# Editing a minibinder against an Enterobacteriaceae regulator

A lone aspartate sits among arginines and hydrophobic side chains on a largely helical face of the target, a regulator from Enterobacteriaceae. All structures and outcomes here were computed, so statements about binding are predictions with no affinity measurement behind them.

Target sequence: MEAHHCHQPQAFYAQLRQQGLTAIHFIPQLAAGDAALWGEFLCAVFHRWVREDIGRINILLFSETLTQPGAPAANSACYGCPWLRLCRCGEQEDPLCAGYRQFYDFSGPYMRVMRDLRRQQRPPEALMPLLR

Starting minibinder, 73 residues: SLKEVVEAITRELRKAGFGDPEEVNIYQLEDPDGEPIYLYEFYLYDEDGNFNYVSVLSDGEEILLINIEVLPN

Modelled complex:
């Protein structure tokens, strides 16, 4: 995932959908200064995915966010941070941390509803007709 | 208002045998082209003394989803 792909998230995601992909893993190849760009990309893809593609396309970050419990804080800078649940860099700060935090804040309410559906033994895609 | 919706749900929960909420959280699901949808979360005890999580998804006019779960100690 390079910076030029992140500038047109809807067009890029639409191309992936047209390829018939059912499993996607976005691996960022971005500089530390691109954290906001990364966050905006993830939010834009998630906004469409949660309305159209739950159960049809498995995006690894989204499925991990849905299923993973939170992890304990690694240091005081991470205290109260919601993305601690999915910290992949161990004790080092990810240069894209601000982007991931934006995504977790944006997607959090949707993830909570999907978890509620799962507790009722209903599929998470039942969320899609409740959204516009 | 969001406060009025919380109060209305709290009253309905009391009718169902729940106590006063210990915690209430409100989350907005963004809808750029329409009326926003809110998720209301309640943590409270039922009449048997069990701690519960109750969530209500609503657009302010209708309840779209209700979830009730008894939480372990």
């Amino acid at each position: 995932m390079e910076a030029h792909h992140c500038h047109q998230p809807q067009a890029f995601y639409a191309q992936l959908r047209q390829q018939g992909l059912t499993a996607i893993h976005f691996i960022p190849q971005l500089a530390a200064g691109d954290a906001a760009l990364w966050g905006e990309f993830l939010c834009a893809v998630f906004h469409r995915w949660v309305r159209e593609d739950i159960g049809r396309i498995n995006i690894l970050l989204f499925s991990e966010t849905l299923t993973q419990p939170g992890a304990p804080a690694a240091n005081s800078a991470c205290y109260g941070c919601p993305w601690l649940r999915l910290c992949r860099c161990g004790e080092q700060e990810d240069p894209l941390c601000a982007g991931y935090r934006q995504f977790y804040d944006f997607s959090g309410p949707y993830m909570r509803v999907m978890r509620d559906l799962r507790r009722q033994q209903r599929p998470p895609e039942a969320l899609m007709p409740l959204l516009r | 208002s969001l406060k009025e919706v919380v109060e209305a749900i709290t009253r309905e929960l009391r009718k169902a045998g729940f106590g006063d909420p210990e915690e209430v959280n409100i989350y907005q699901l963004e809808d750029p082209d329409g009326e926003p949808i809110y998720l209301y979360e309640f943590y409270l005890y039922d009449e048997d003394g069990n701690f519960n999580y109750v969530s209500v998804l609503s657009d302010g006019e209708e309840i779209l989803l209700i979830n009730i779960e008894v939480l372990p100690n």

The binder laid a four-stranded sheet across this face, with S55 hydrogen bonding to the target's aspartate, D116. Each variant was compared with the template, the best design up to that point. Edits always refer to binder residues.

1. L29→Y was computed to be strongly unfavorable. In strand 1, leucine had rested against the target's P109 and Y110, and with tyrosine no reliable binding pose emerged. The larger, more polar ring may not have fitted this hydrophobic patch.

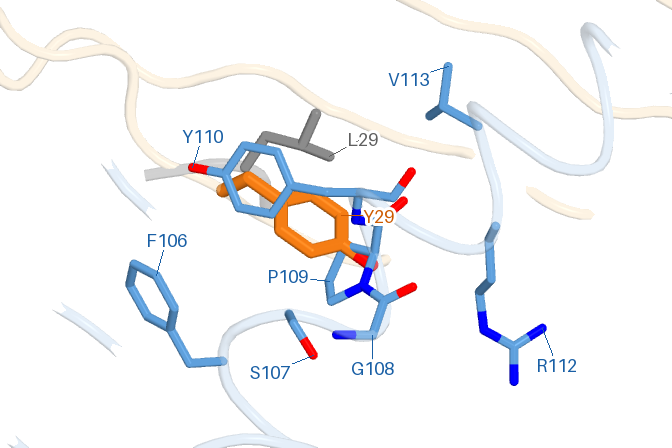
L29→Y overlaid on the template's pose near target P109 and Y110, with the old side chain gray, the new one orange and target residues blue. Each close-up shows one of several predicted models, with close polar atoms joined by dashes; the text goes by what most predictions agree on, which may be fewer bonds.

2. L65→P also came out as strongly unfavorable. Leucine in strand 4 had packed against the target's L117, whereas the variant could not be placed confidently. Proline lacks a backbone amide hydrogen, so it probably disrupted the strand besides removing that packing.

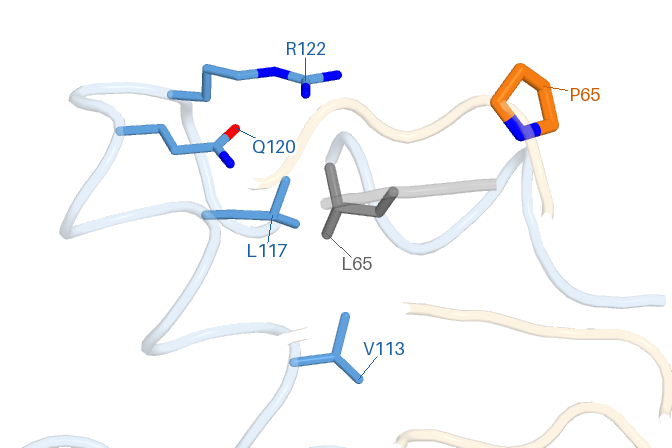
L65→P overlaid on the template's pose near target V113 and L117.

3. E69→D was computed to be about neutral, and the template stayed. The shorter side chain in strand 4 gave up packing against the target's R119 but kept the salt bridge, suggesting that charge mattered more than reach.

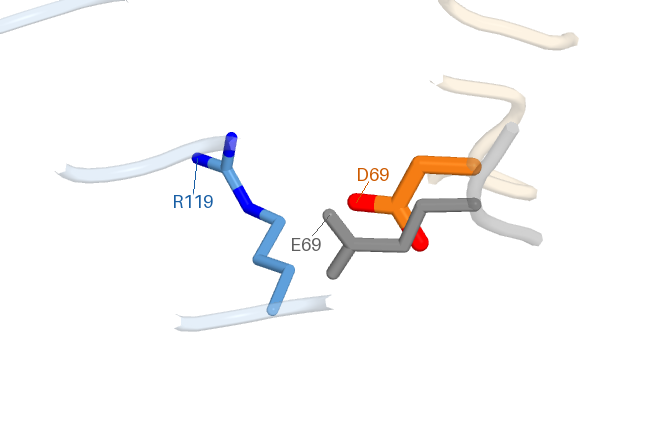
E69→D beside target R119.

4. For L39→V, the computed effect was plainly unfavorable. Leucine in strand 2 had covered the target's R112 and V113, and valine left the pose uncertain. It was perhaps too short to fill that space.

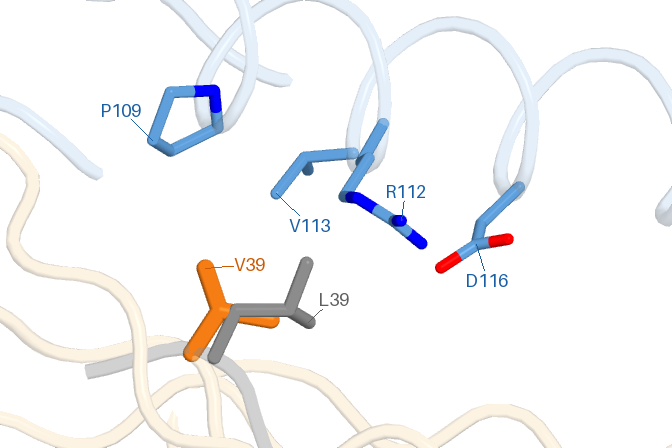
L39→V near target R112, V113 and D116.

5. Q28→E + P32→D + I37→T made little computed difference and was not kept. Position 28 in strand 1 lost a glancing contact with the target's P109. The loop aspartate gained a hydrogen bond to the target's H47, while threonine in strand 2 gave up isoleucine's packing on L131. Gains and losses may have cancelled.

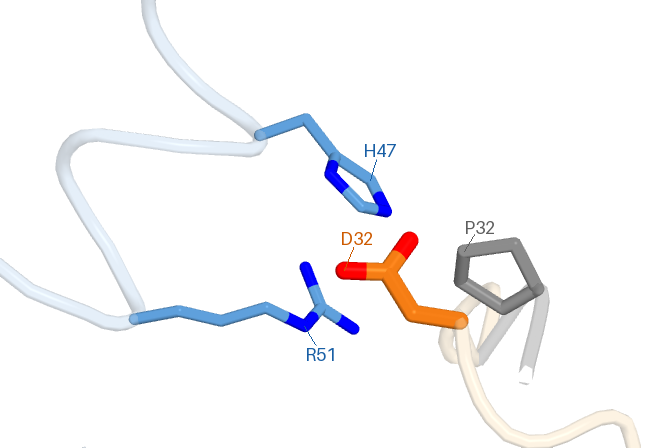
P32→D near target H47 and R51, with the old binder overlaid on the new pose.

6. L29→V + Y53→F + S55→G was computed to be strongly unfavorable, and no dependable pose remained. Valine shortened the side chain facing the target's P109 and Y110. In strand 3, glycine removed the hydroxyl that had bonded to D116, and phenylalanine replaced a tyrosine that only brushed D116 and R119. The blame could not be divided.

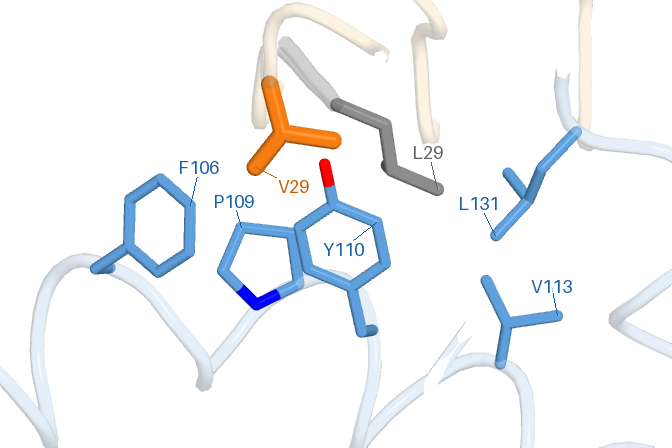
L29→V overlaid on the template's pose near target P109 and Y110.

7. N67→W was plainly unfavorable in the computation. Asparagine in strand 4 had lain against the target's D116, and tryptophan spread onto R119 and Q120 as well. However, the backbone hydrogen bond from binder I66 to Q120 disappeared, so the bulky ring may have pushed the strand away.

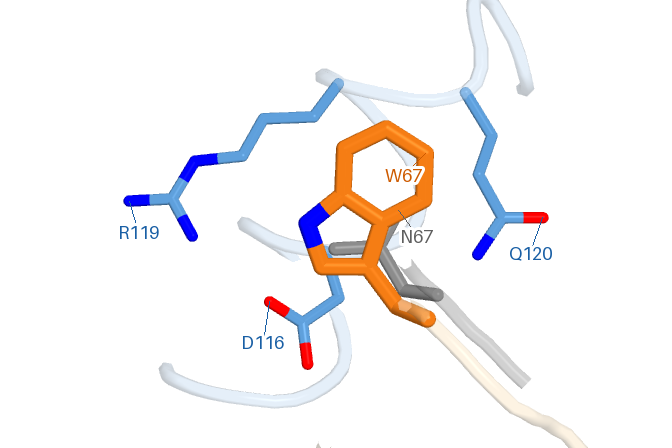
N67→W beside target D116, R119 and Q120.

8. With L39→M + L57→V + N67→K, the prediction was strongly unfavorable and the pose unresolved. Both leucines had met the target's V113, with L39 also reaching R112 and L57, in strand 3, reaching L130. Disturbing this packing may have hurt, as might replacing the asparagine at D116 with a lysine near target arginines.

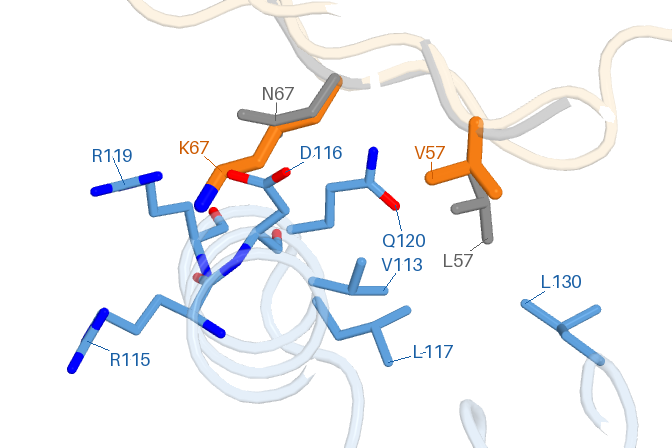
N67→K + L57→V overlaid on the template's pose near target V113, D116, R119 and L130.

9. I37→V + L39→E + E69→Q was computed to be plainly unfavorable, without a trustworthy pose. The edits shortened the side chain at the target's L131, put a charge where leucine had met V113, and neutralized the partner of R119. Any of these could have contributed.

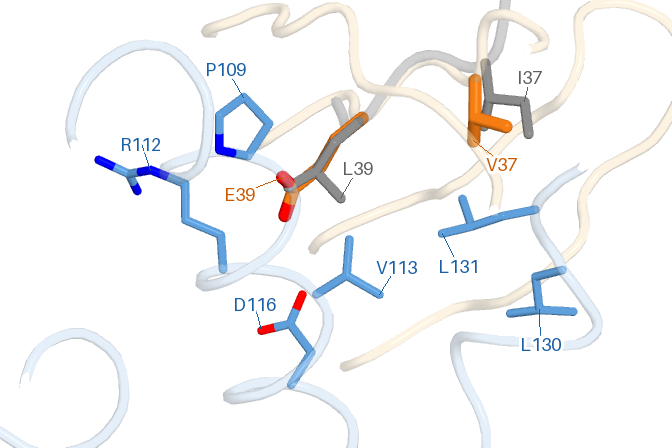
L39→E + I37→V overlaid on the template's pose near target R112, V113 and L131.

10. P32→F was computed to be strongly favorable and became the template. The loop proline had only grazed the target's H47. Phenylalanine packed against R51 and R132, and its backbone hydrogen bonded to that of L131. Aromatic rings suit arginine side chains, and replacing proline frees a backbone amide, so both features may have helped. Binder L29 and Y53 gained packing on V113 and R119 respectively, although L57 left L130.

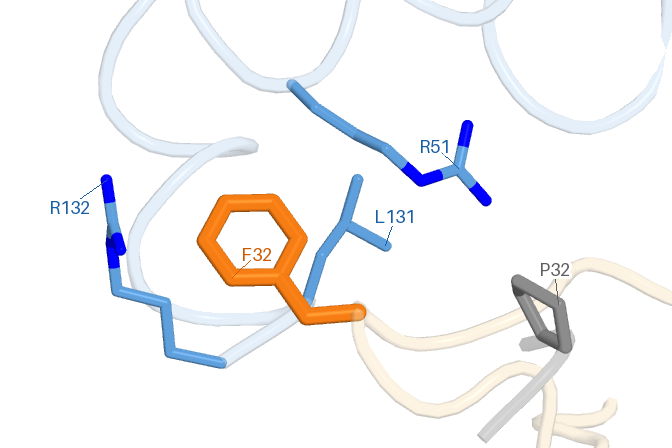
P32→F near target R51, L131 and R132, with the old binder overlaid on the new pose.

11. Y27→F + Y43→Q + S55→V gave a strongly unfavorable prediction and no credible pose. It removed the hydroxyls through which Y27, in strand 1, and S55 had bonded to the target's R112 and D116. Y43, in strand 2, had made only slight contact with R112. Lost polar pairing was a plausible cause, though no edit was isolated.

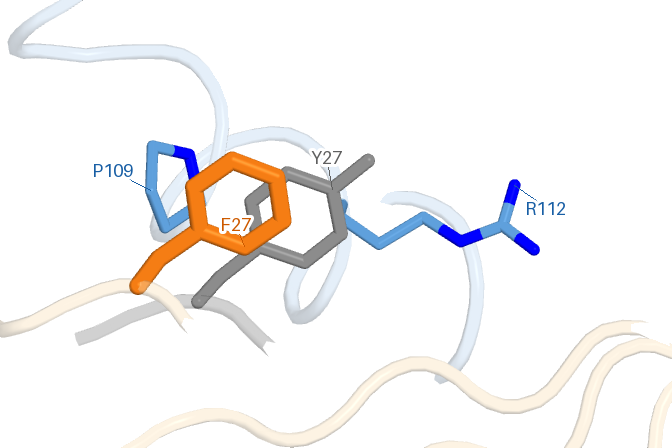
Y27→F near target P109 and R112.

12. S55→P was computed to be strongly unfavorable too, and the binder had no settled placement. Proline could not replace serine's hydrogen bond to the target's D116 and probably distorted strand 3, so the result did not measure the hydroxyl's worth alone.

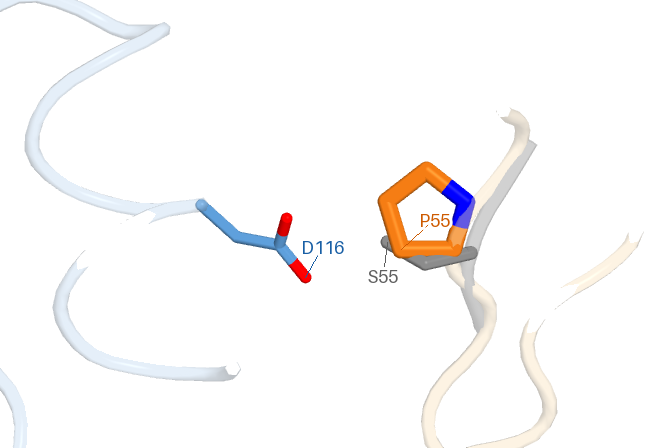
S55→P overlaid on the template's pose beside target D116.

13. The computed outcome of L39→H was strongly unfavorable. Histidine still packed on the target's R112 and V113, and binder L57 and N67 gained packing on L130 and Q120. Yet E41 stopped packing on R112, Y53 left R119, and I66 lost its backbone bond to Q120. The polar ring may have suited V113 poorly and unsettled the sheet's fit.

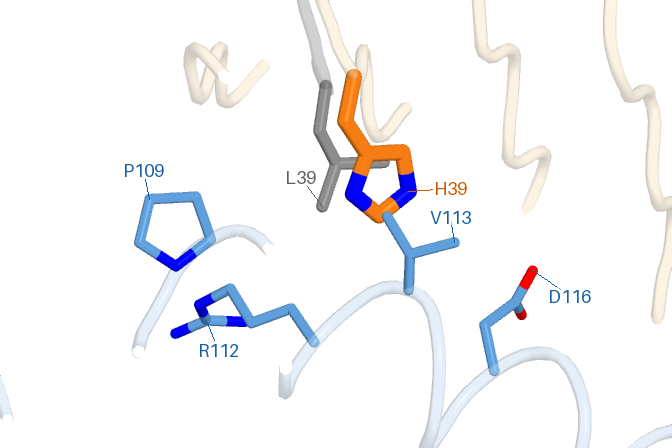
L39→H near target R112, V113 and D116.

14. I37→V + L64→I + N67→T was computed to be strongly unfavorable. In strand 4, isoleucine firmed up a faint contact with the target's L130 and threonine added a hydrogen bond to Q120, while binder E30 reached F106. But valine let go of L131, as did the F32 backbone. Those losses may have outweighed the gains.

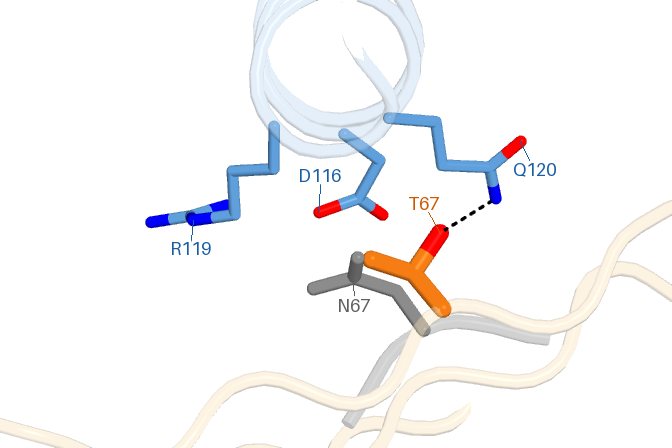
N67→T beside target D116, R119 and Q120.

15. Y27→D was computed to be roughly neutral and was not adopted. Aspartate kept contact with the target's P109 but lost tyrosine's packing and hydrogen bond with R112. Binder N67 gained a hydrogen bond to D116, while Y53 left D116 and R119. The tyrosine at 27 thus appeared replaceable.

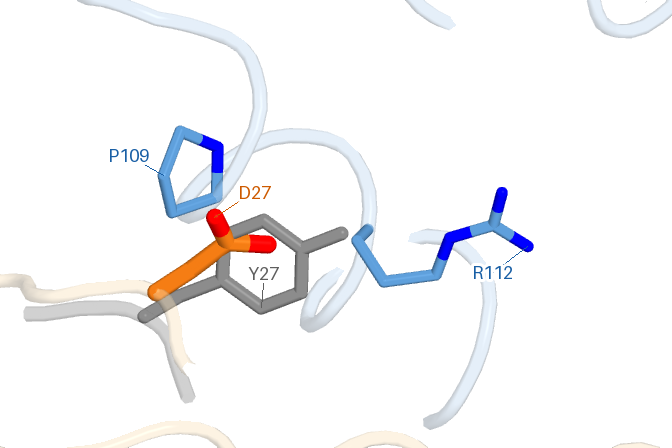
Y27→D near target P109 and R112.

16. I37→K + L39→Y + N52→Y was computed to be plainly favorable, and all three edits entered the template. Lysine kept the packing on the target's L131, presumably through its hydrocarbon stem. Y39 still covered R112 and V113, and it also reached and hydrogen bonded to D116. Position 52, in strand 3, had no lasting contact before or after. In the binder's loop, D31 gained a hydrogen bond to H47 and a salt bridge to R51, and E30 packed on F106. Backbone bonds from E30 to R51 and F32 to L131 were lost, as was L29's packing on V113. No single edit could be credited.

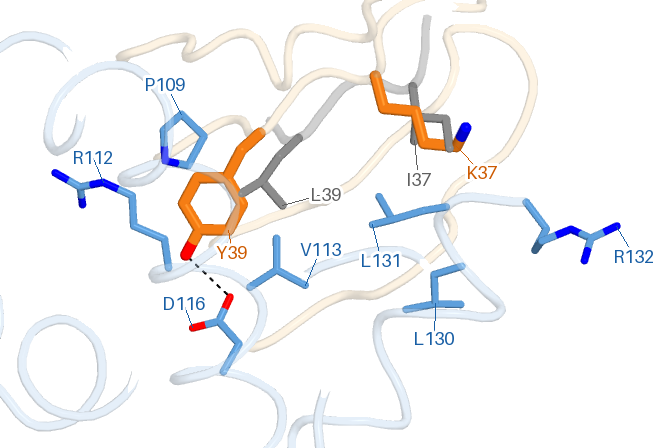
L39→Y + I37→K near target R112, V113, D116 and L131.

17. For E30→W + E41→W + L65→Y, the computation was strongly unfavorable. W30 only skimmed the target's R51 and Y110, where glutamate had packed on F106 and bonded through its backbone to Y110. W41, in strand 2, traded a salt bridge with R112 for packing. Y65 left L117 for V113 and D116, hydrogen bonding to the latter. Binder Y53 bonded to R112, but the loop lost its bonds to H47 and R51. The added bulk apparently could not replace these polar pairings.

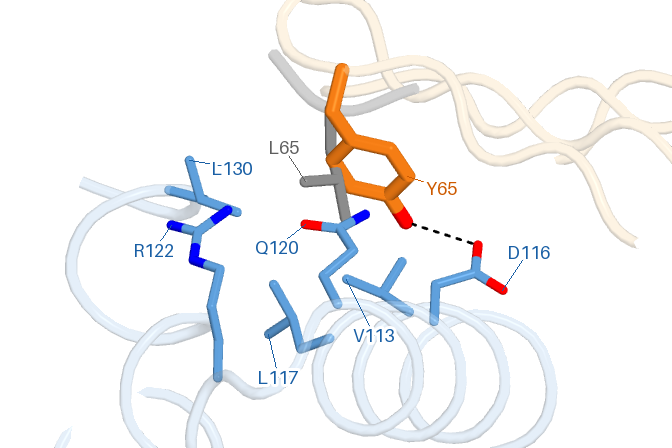
L65→Y near target V113, D116 and L117.

18. L64→M was computed to be strongly unfavorable. Methionine packed on the target's L130, which leucine had scarcely reached, but the binder shifted. Backbone bonds from E30 to R51 and F32 to L131 returned, and Y53 bonded to D116, while E30 left F106 and D31 lost H47 and R51. The contacts did not clearly explain so large a penalty.

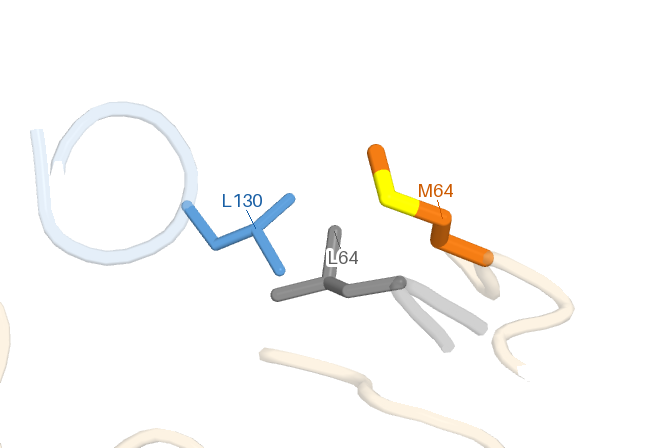
L64→M beside target L130.

Variant 16 was the best design overall, carrying P32→F + I37→K + L39→Y + N52→Y. It was computed to be far more favorable than the start, with a confidently predicted interface.

Final sequence: SLKEVVEAITRELRKAGFGDPEEVNIYQLEDFDGEPKYYYEFYLYDEDGNFYYVSVLSDGEEILLINIEVLPN

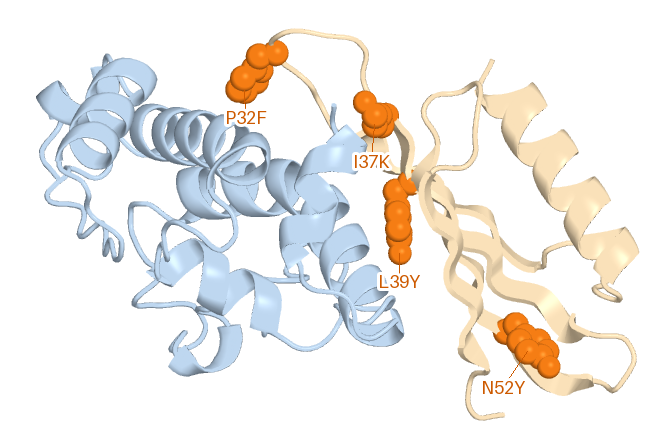
The final complex, with the target pale blue, the binder pale orange and side chains that differ from the start as orange spheres.

The predictions favor a sheet that covers the target's hydrophobic patches and pairs with the charges around them. That means leucines at binder positions 29, 57 and 65, facing P109 and Y110, V113 and L130, and L117 respectively. Position 39 suits leucine or, in the combination tested, a tyrosine that also reaches D116. Position 37 can cover L131 with isoleucine or lysine. In the loop, the predictions favor an aromatic residue at 32, which finally lay against H47 and F106, alongside D31 paired with R51. They also favor keeping acids at 41 and 69 for R112 and R119, small polar residues at 55 and 67 near D116, and the I66 backbone bond to Q120.

They disfavor proline in the strands, tyrosine at 29, valine or histidine at 39, methionine at 64 and tryptophan at 67. Extra local contact was often a poor trade when it came with losses elsewhere in the interface.